Scientist: The target is a four-helix bundle protein from Bacteroidota, possibly just one domain of it: MVWQKAIEFTKIILALTNEIKGHYRLLEQLEAAAASVPQNIAEGKGRVSTKEFIHFLYISRGSLYEAITVVLLLHNINLIDDNKLEELEGLGIEITKMLNSLISKERKKLLAD

The starting binder is an antibody Fv: VH: EVQLVESGGGLVQPGGSLRLSCAASGFDSDHVVDTWVRQAPGKGLEWVSYIGLSDVITYYADSVKGRFTISRDNSKNTLYLQMNSLRAEDTAVYYCARQQLFTPFDNRYVWGQGTLVTVSS VL: DIQMTQSPSSLSASVGDRVTITCQASQDIDDLLNWYQQKPGKAPKLLIYDGDELQTGVPSRFSGSGSGTDFTFTISSLQPEDIATYYCQQNLSPPLTFGQGTKVEIK

Predicted starting complex, target first:
Amino acid sequence: MVWQKAIEFTKIILALTNEIKGHYRLLEQLEAAAASVPQNIAEGKGRVSTKEFIHFLYISRGSLYEAITVVLLLHNINLIDDNKLEELEGLGIEITKMLNSLISKERKKLLAD
Amino acid sequence: EVQLVESGGGLVQPGGSLRLSCAASGFDSDHVVDTWVRQAPGKGLEWVSYIGLSDVITYYADSVKGRFTISRDNSKNTLYLQMNSLRAEDTAVYYCARQQLFTPFDNRYVWGQGTLVTVSS
Amino acid sequence: DIQMTQSPSSLSASVGDRVTITCQASQDIDDLLNWYQQKPGKAPKLLIYDGDELQTGVPSRFSGSGSGTDFTFTISSLQPEDIATYYCQQNLSPPLTFGQGTKVEIK
């Protein structure tokens, strides 16, 4: 589920950035951060060790925080409206909760060894 | 230890207004209170409202949309619920709670003790 | 909105019995389900979060399992102090809806 939500989040971001004029360095950072969220979930899932999986989950969560921060900045300067912020923040909260639960459970596997 | 204390409950007539407050203490500044839940006498728990990190994006149960407004003053570590156009069915104990949004550690779900709101003639 | 269907609405059991309560979500909520205990006149107390995670200070006789849409809460050996109403709550997306509750009594 978390990977599918991250893909949906990235789709919304890419559609949004395609419509915005100006601020091209910030938009590039947003696109990279958004795409990194599902990419690092997938990369971690493809690894053999629990430690590696956790590492990529932390990277994914950090990228999500970065993307949400840029979305909030864009909203603050009126480049996205309240409806778009609600959609992206809502997905971001859901993904964060799922990543935190997954990280916690994977860390418990390390302690059980 | 984190503590949440609700206040502002009381008796009010239908159509009236009340503002509930939830003061948070005993935790560091990056853990904020964000949720209201209520329980009518003899009934189950009902989620009422949630406020996002932006303080602009707010979420409400359908039963209170348009009448209730959640807000937060981070300088006071205080969550508010402005309740307008109150109805008898809004009679409940109101709890505030914390759900940590962007923290990766310790899912600490903290609840206040509740404040009673009675809407009656 | 995600609907939470909790079953049974009430039950009565003897001290030492195994008690099972179920909760079904109307859509996939991953493992983001919390279980609460509420005694009369008191605030709800979190027992289990994220489906199966035991809250600090909660006795080990309480447990949770499940993911997706079907979740189970278990008291392995019912004690007199476990008389309460128990609620599930989905924690994925607003509205963060509760089940209707299960009242547990001692025979």

Where does it sit?

Colleague: Mostly on helices. The heavy chain meets Y65, L85, E86, E89 and N100, while the light chain covers E94, K97, M98, S101, K105 and K108. Binder residues carry H: or L:, numbered sequentially along each chain, and target residues have no prefix. All structures and binding effects here are a model's predictions, presumably sensible guesses, and none is measured.

Scientist: What does Q to L at position H:100 do?

Colleague: It ranks about level with the start. Leucine reaches I93 where glutamine had no steady partner, and H:F102 meets T96, but the added contact brings no advantage.

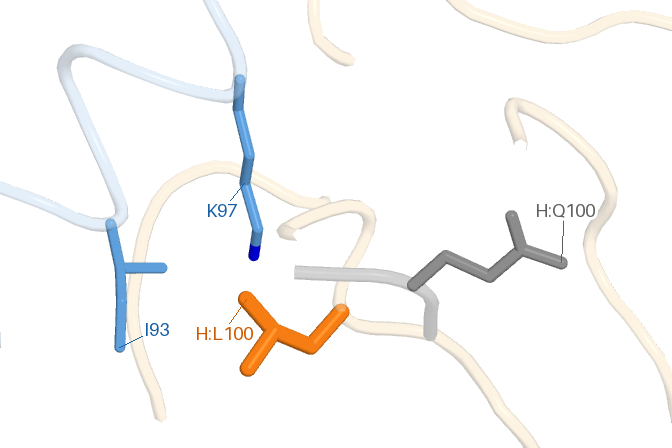
Q to L at position H:100 near I93 and K97, with the old side chain gray, the new one orange and target residues blue. Each close-up shows one of several predicted models, with close polar atoms joined by dashes; some don't hold up in repeat predictions, and the text doesn't count them.

Scientist: And T to V at position H:103, also in CDR-H3?

Colleague: The ranking holds, so the start stays. Threonine only grazes N100, valine has no lasting contact, and H:F102 loses its backbone hydrogen bond to Y65 at no evident cost.

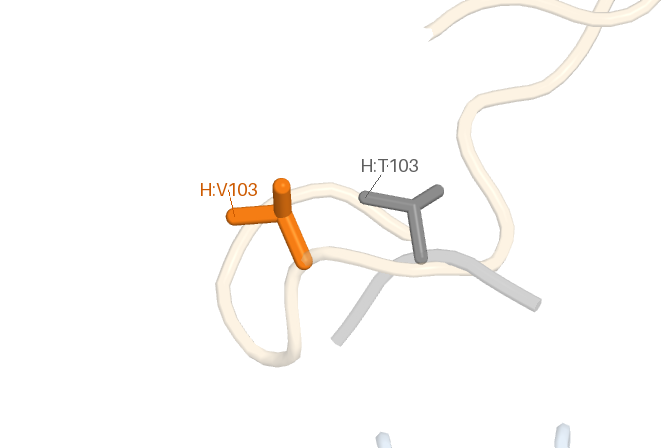
T to V at position H:103, with no target residue close enough to draw.

Scientist: What about P to D at position H:104?

Colleague: That ranks higher and becomes the best design so far. Proline rests against N100, whereas aspartate forms salt bridges with R61 and R107. A negative charge plausibly suits these arginines, though the bridges do not persist in later models.

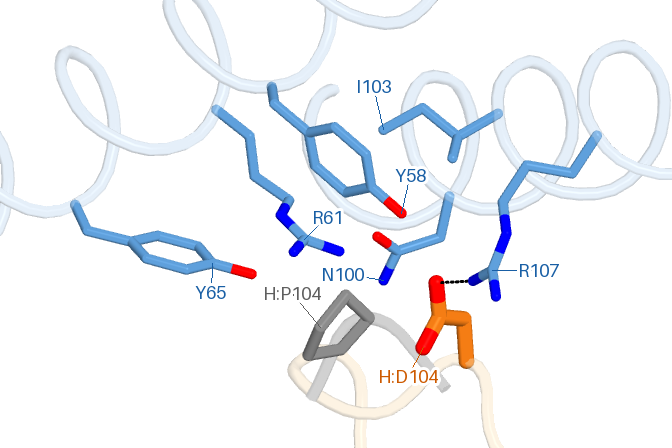
P to D at position H:104, with R61, N100 and R107.

Scientist: Suppose we pair D to S at position L:31 with E to T at position L:53?

Colleague: They tie with the best design so far and are not kept. L:31 trades its S101 hydrogen bond and K105 salt bridge for a hydrogen bond to K105. L:53 loses K105 and its bridge to K108, though it still touches K108. The remaining acid L:D52 may be enough here.

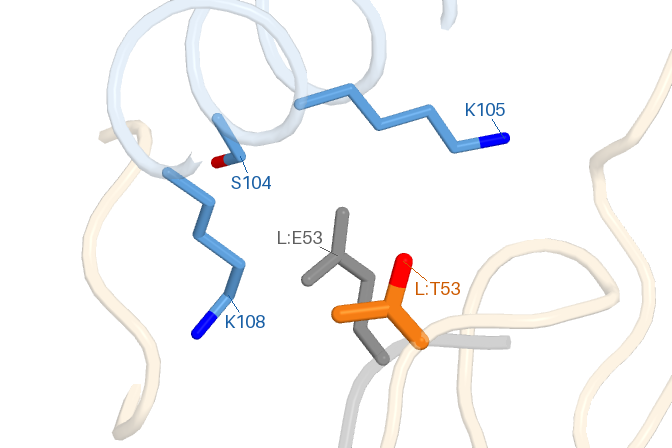
E to T at position L:53, with S104, K105 and K108.

Scientist: How about I to V at position H:57 with S to R at position L:93?

Colleague: The pair ranks higher, and both carry forward. In CDR-H2, valine keeps isoleucine's contacts with L85, E86 and E89. In CDR-L3, arginine adds a salt bridge to E94, which serine merely touches, despite lying near the positive K5. The bridge is a likely explanation, but neither replacement is tested alone.

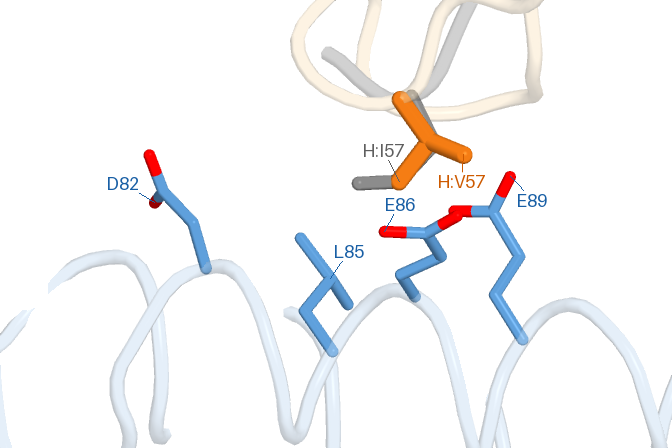
I to V at position H:57, with L85, E86 and E89.

Scientist: What happens with F to D at position H:105?

Colleague: No real change in rank, so phenylalanine stays. Its ring lies against Y58 and R61, and aspartate finds no stable partner, suggesting that those contacts add little.

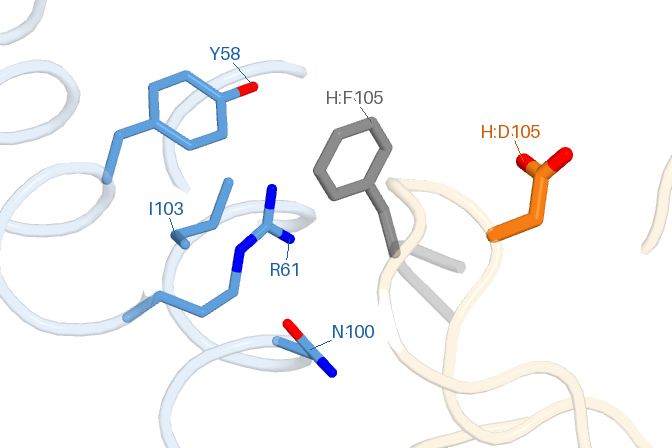
F to D at position H:105, near Y58 and R61.

Scientist: And L to E at position H:101 with L to P at position L:96?

Colleague: This round ranks far lower and is dropped. H:L101 brushes I93, T96 and N100, and glutamate brushes only the latter two. Proline loses L:L96's faint contact with K97, the binder shifts, and H:V56 leaves L85. Charge near the nonpolar I93 or a distorted CDR-L3 could be responsible.

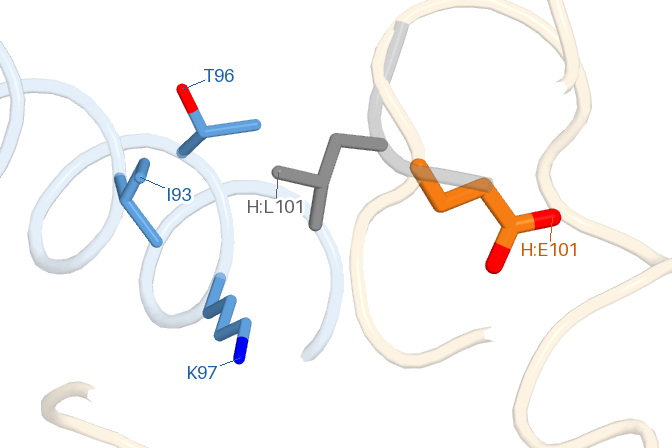
L to E at position H:101, with I93, T96 and K97.

Scientist: What does D to R at position L:50 give?

Colleague: A far lower rank, so aspartate stays. Arginine still touches S101 and hydrogen-bonds to S104, but the backbone bond to K105 disappears. So do the L:D52 bridge to K105 and the contacts of L:D30 with M98 and H:V56 with L85. A long positive side chain beside K105 probably unsettles the wider interface.

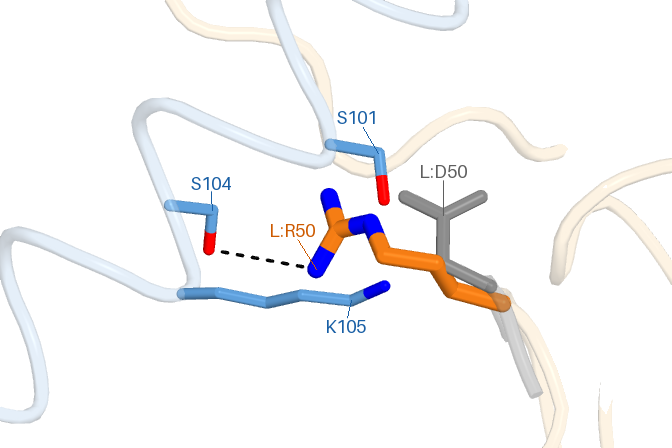
D to R at position L:50, with S101, S104 and K105.

Scientist: What about D to Y at position H:104 with R to Y at position L:93?

Colleague: It ranks far lower and is discarded. Beforehand, H:D104 just skims R61 and N100, while L:R93 bridges to E94. With the tyrosines, the binder cannot be placed reliably, so there are no new contacts to read. Lost charge or added bulk at either position might explain it.

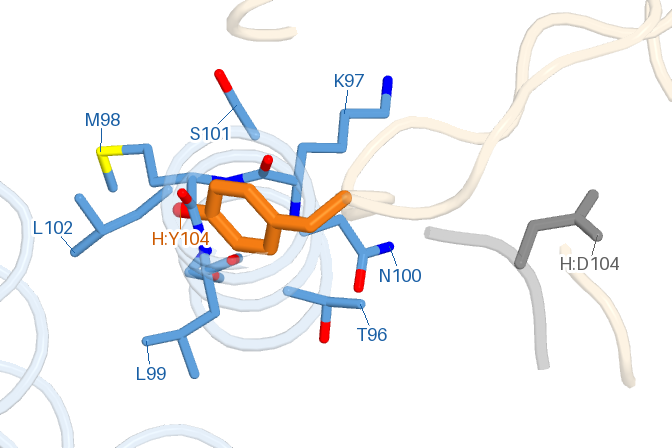
D to Y at position H:104, laid onto the earlier design's pose, with T96, K97, N100 and S101.

Scientist: And L to F at position L:92?

Colleague: That ranks lower, and leucine remains. The ring extends leucine's E94 contact to M1 and M98, but neighbouring L:R93 no longer lies snugly against E94. The extra bulk may crowd that arginine.

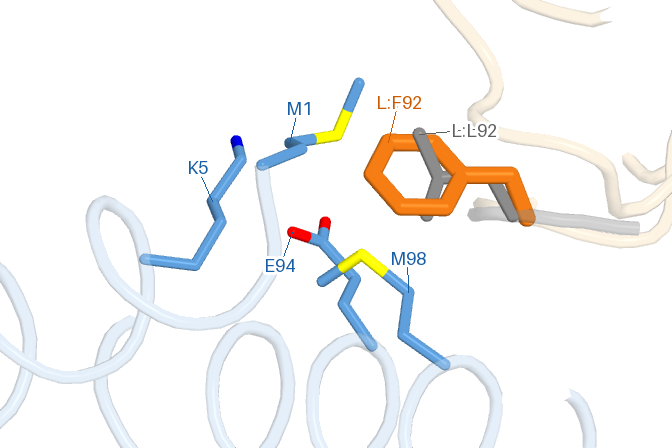
L to F at position L:92, with M1, K5, E94 and M98.

Scientist: How does F to Y at position H:105 fare?

Colleague: It ranks about the same and is not kept. The ring moves from Y58 and R61 to R107. New contacts elsewhere, with N100 and K108, bring no net benefit.

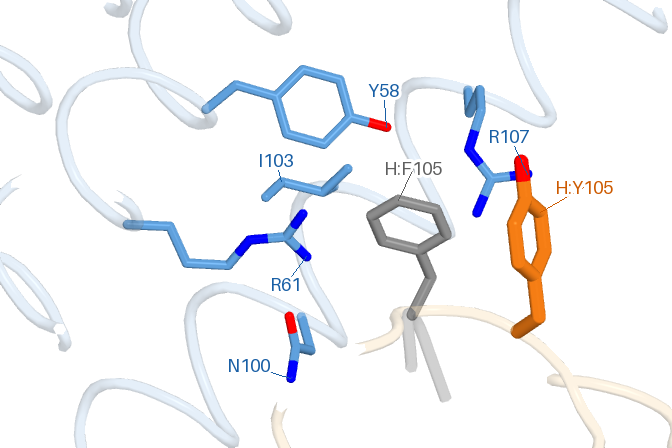
F to Y at position H:105, with Y58, R61 and R107.

Scientist: What about Q to E at position H:99?

Colleague: It ranks higher, becoming the best design so far. Glutamine hardly reaches K97, while the similarly sized glutamate settles against it in a salt bridge. H:V33 also meets I93, and H:L53 meets I68, so the charge pair may help seat the heavy chain.

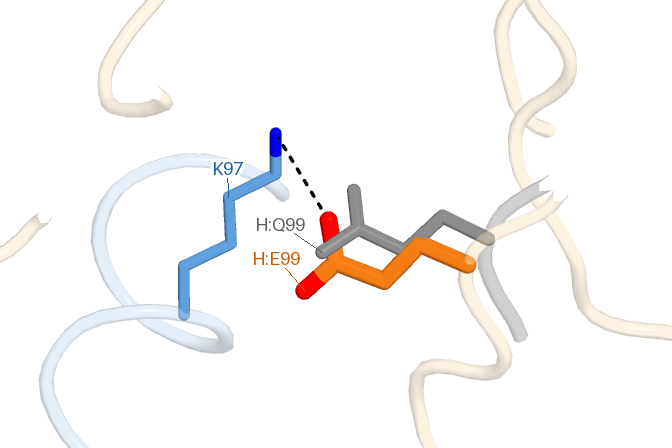
Q to E at position H:99, with K97.

Scientist: And D to E at position H:30 with T to V at position H:103?

Colleague: The rank is essentially unchanged, and neither is kept. Neither acid at H:30, in CDR-H1, steadily engages the target, and H:103 loses only a glancing contact with R61.

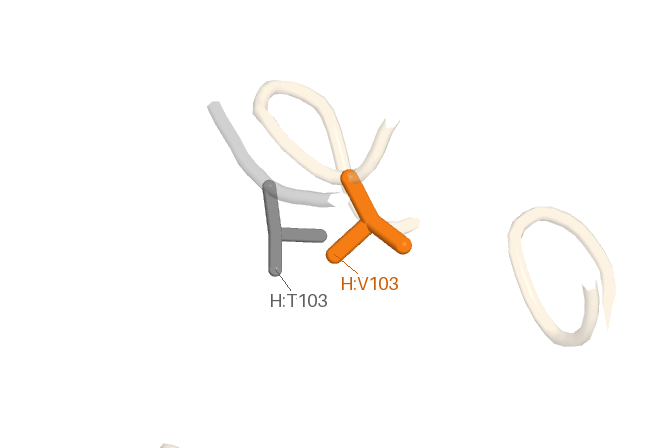
T to V at position H:103, with no target residue within drawing range.

Scientist: What if T to V at position H:103 comes with D to S at position L:31?

Colleague: They rank level, leaving the best design so far in place. Valine grazes N100 as well as R61. Serine gives up the S101 hydrogen bond and K105 salt bridge, staying only loosely near both.

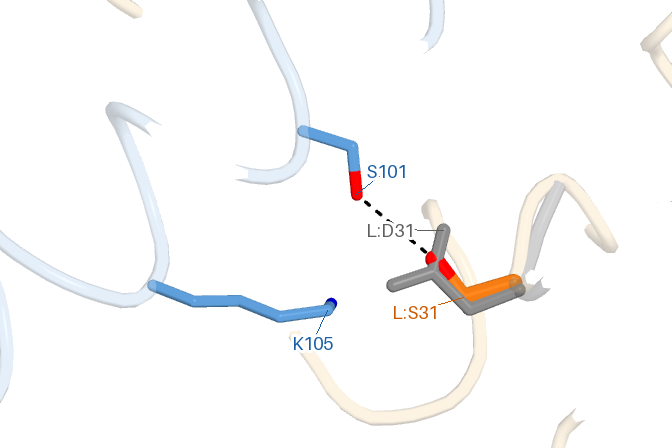
D to S at position L:31, with S101 and K105.

Scientist: How about F to S at position H:105?

Colleague: It ranks no differently and is set aside. In this design neither side chain holds on to the target. H:R108 gains a hydrogen bond to the N100 backbone, without apparent benefit.

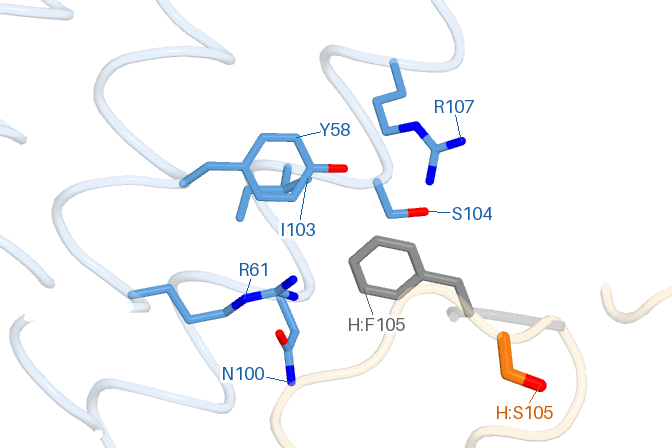
F to S at position H:105, near Y58, R61 and R107.

Scientist: And H to G at position H:31?

Colleague: About the same rank, so histidine stays. It leans on Y65 and hydrogen-bonds to it, whereas glycine scarcely touches it. The contacts do not explain why that loss is tolerated.

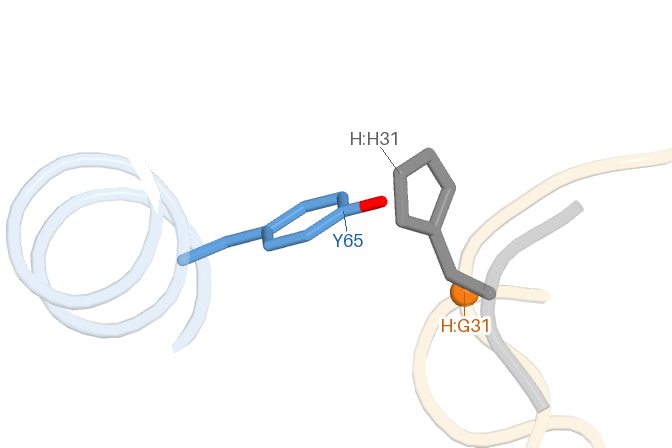
H to G at position H:31, with Y65.

Scientist: What does D to S at position L:31 do alone?

Colleague: It ranks level and is not adopted. The bonds to S101 and K105 fade to light contact, perhaps harmlessly because L:D52 and L:E53 can also pair with K105.

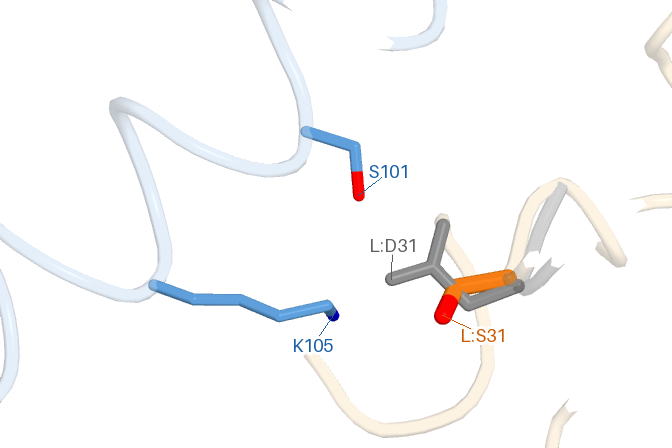
D to S at position L:31 alone, with S101 and K105.

Scientist: Which design is best overall?

Colleague: The one carrying H:V57, H:E99, H:D104 and L:R93, which ranks far higher than the start and has a confidently predicted interface: VH: EVQLVESGGGLVQPGGSLRLSCAASGFDSDHVVDTWVRQAPGKGLEWVSYIGLSDVVTYYADSVKGRFTISRDNSKNTLYLQMNSLRAEDTAVYYCAREQLFTDFDNRYVWGQGTLVTVSS VL: DIQMTQSPSSLSASVGDRVTITCQASQDIDDLLNWYQQKPGKAPKLLIYDGDELQTGVPSRFSGSGSGTDFTFTISSLQPEDIATYYCQQNLRPPLTFGQGTKVEIK

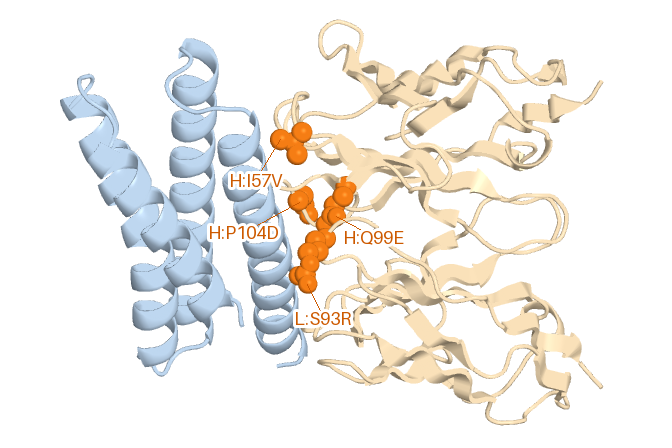
The final complex, with the target pale blue, the binder pale orange and side chains that differ from the start as orange spheres.

Scientist: So what does this target want from a binder?

Colleague: The predictions favor matched charges: glutamate at H:99 for K97, aspartate at H:104 near R61 and R107, and acidic CDR-L2 residues facing K105 and K108. Arginine at L:93 suits E94, although its gain comes jointly with H:V57.

In the final model, aliphatic side chains at H:33, H:53, H:56, H:57 and H:101 cover the patch around I68, L85 and I93. H:F102 lies against Y65, H:S54 hydrogen-bonds to E89, and L:N91 does so to K97. H:31, H:103, H:105 and L:31 tolerate the replacements tried.

The predictions argue against arginine at L:50, phenylalanine at L:92, glutamate at H:101 combined with proline at L:96, and tyrosines at H:104 and L:93 together. Extra contacts alone do not reliably improve predicted binding.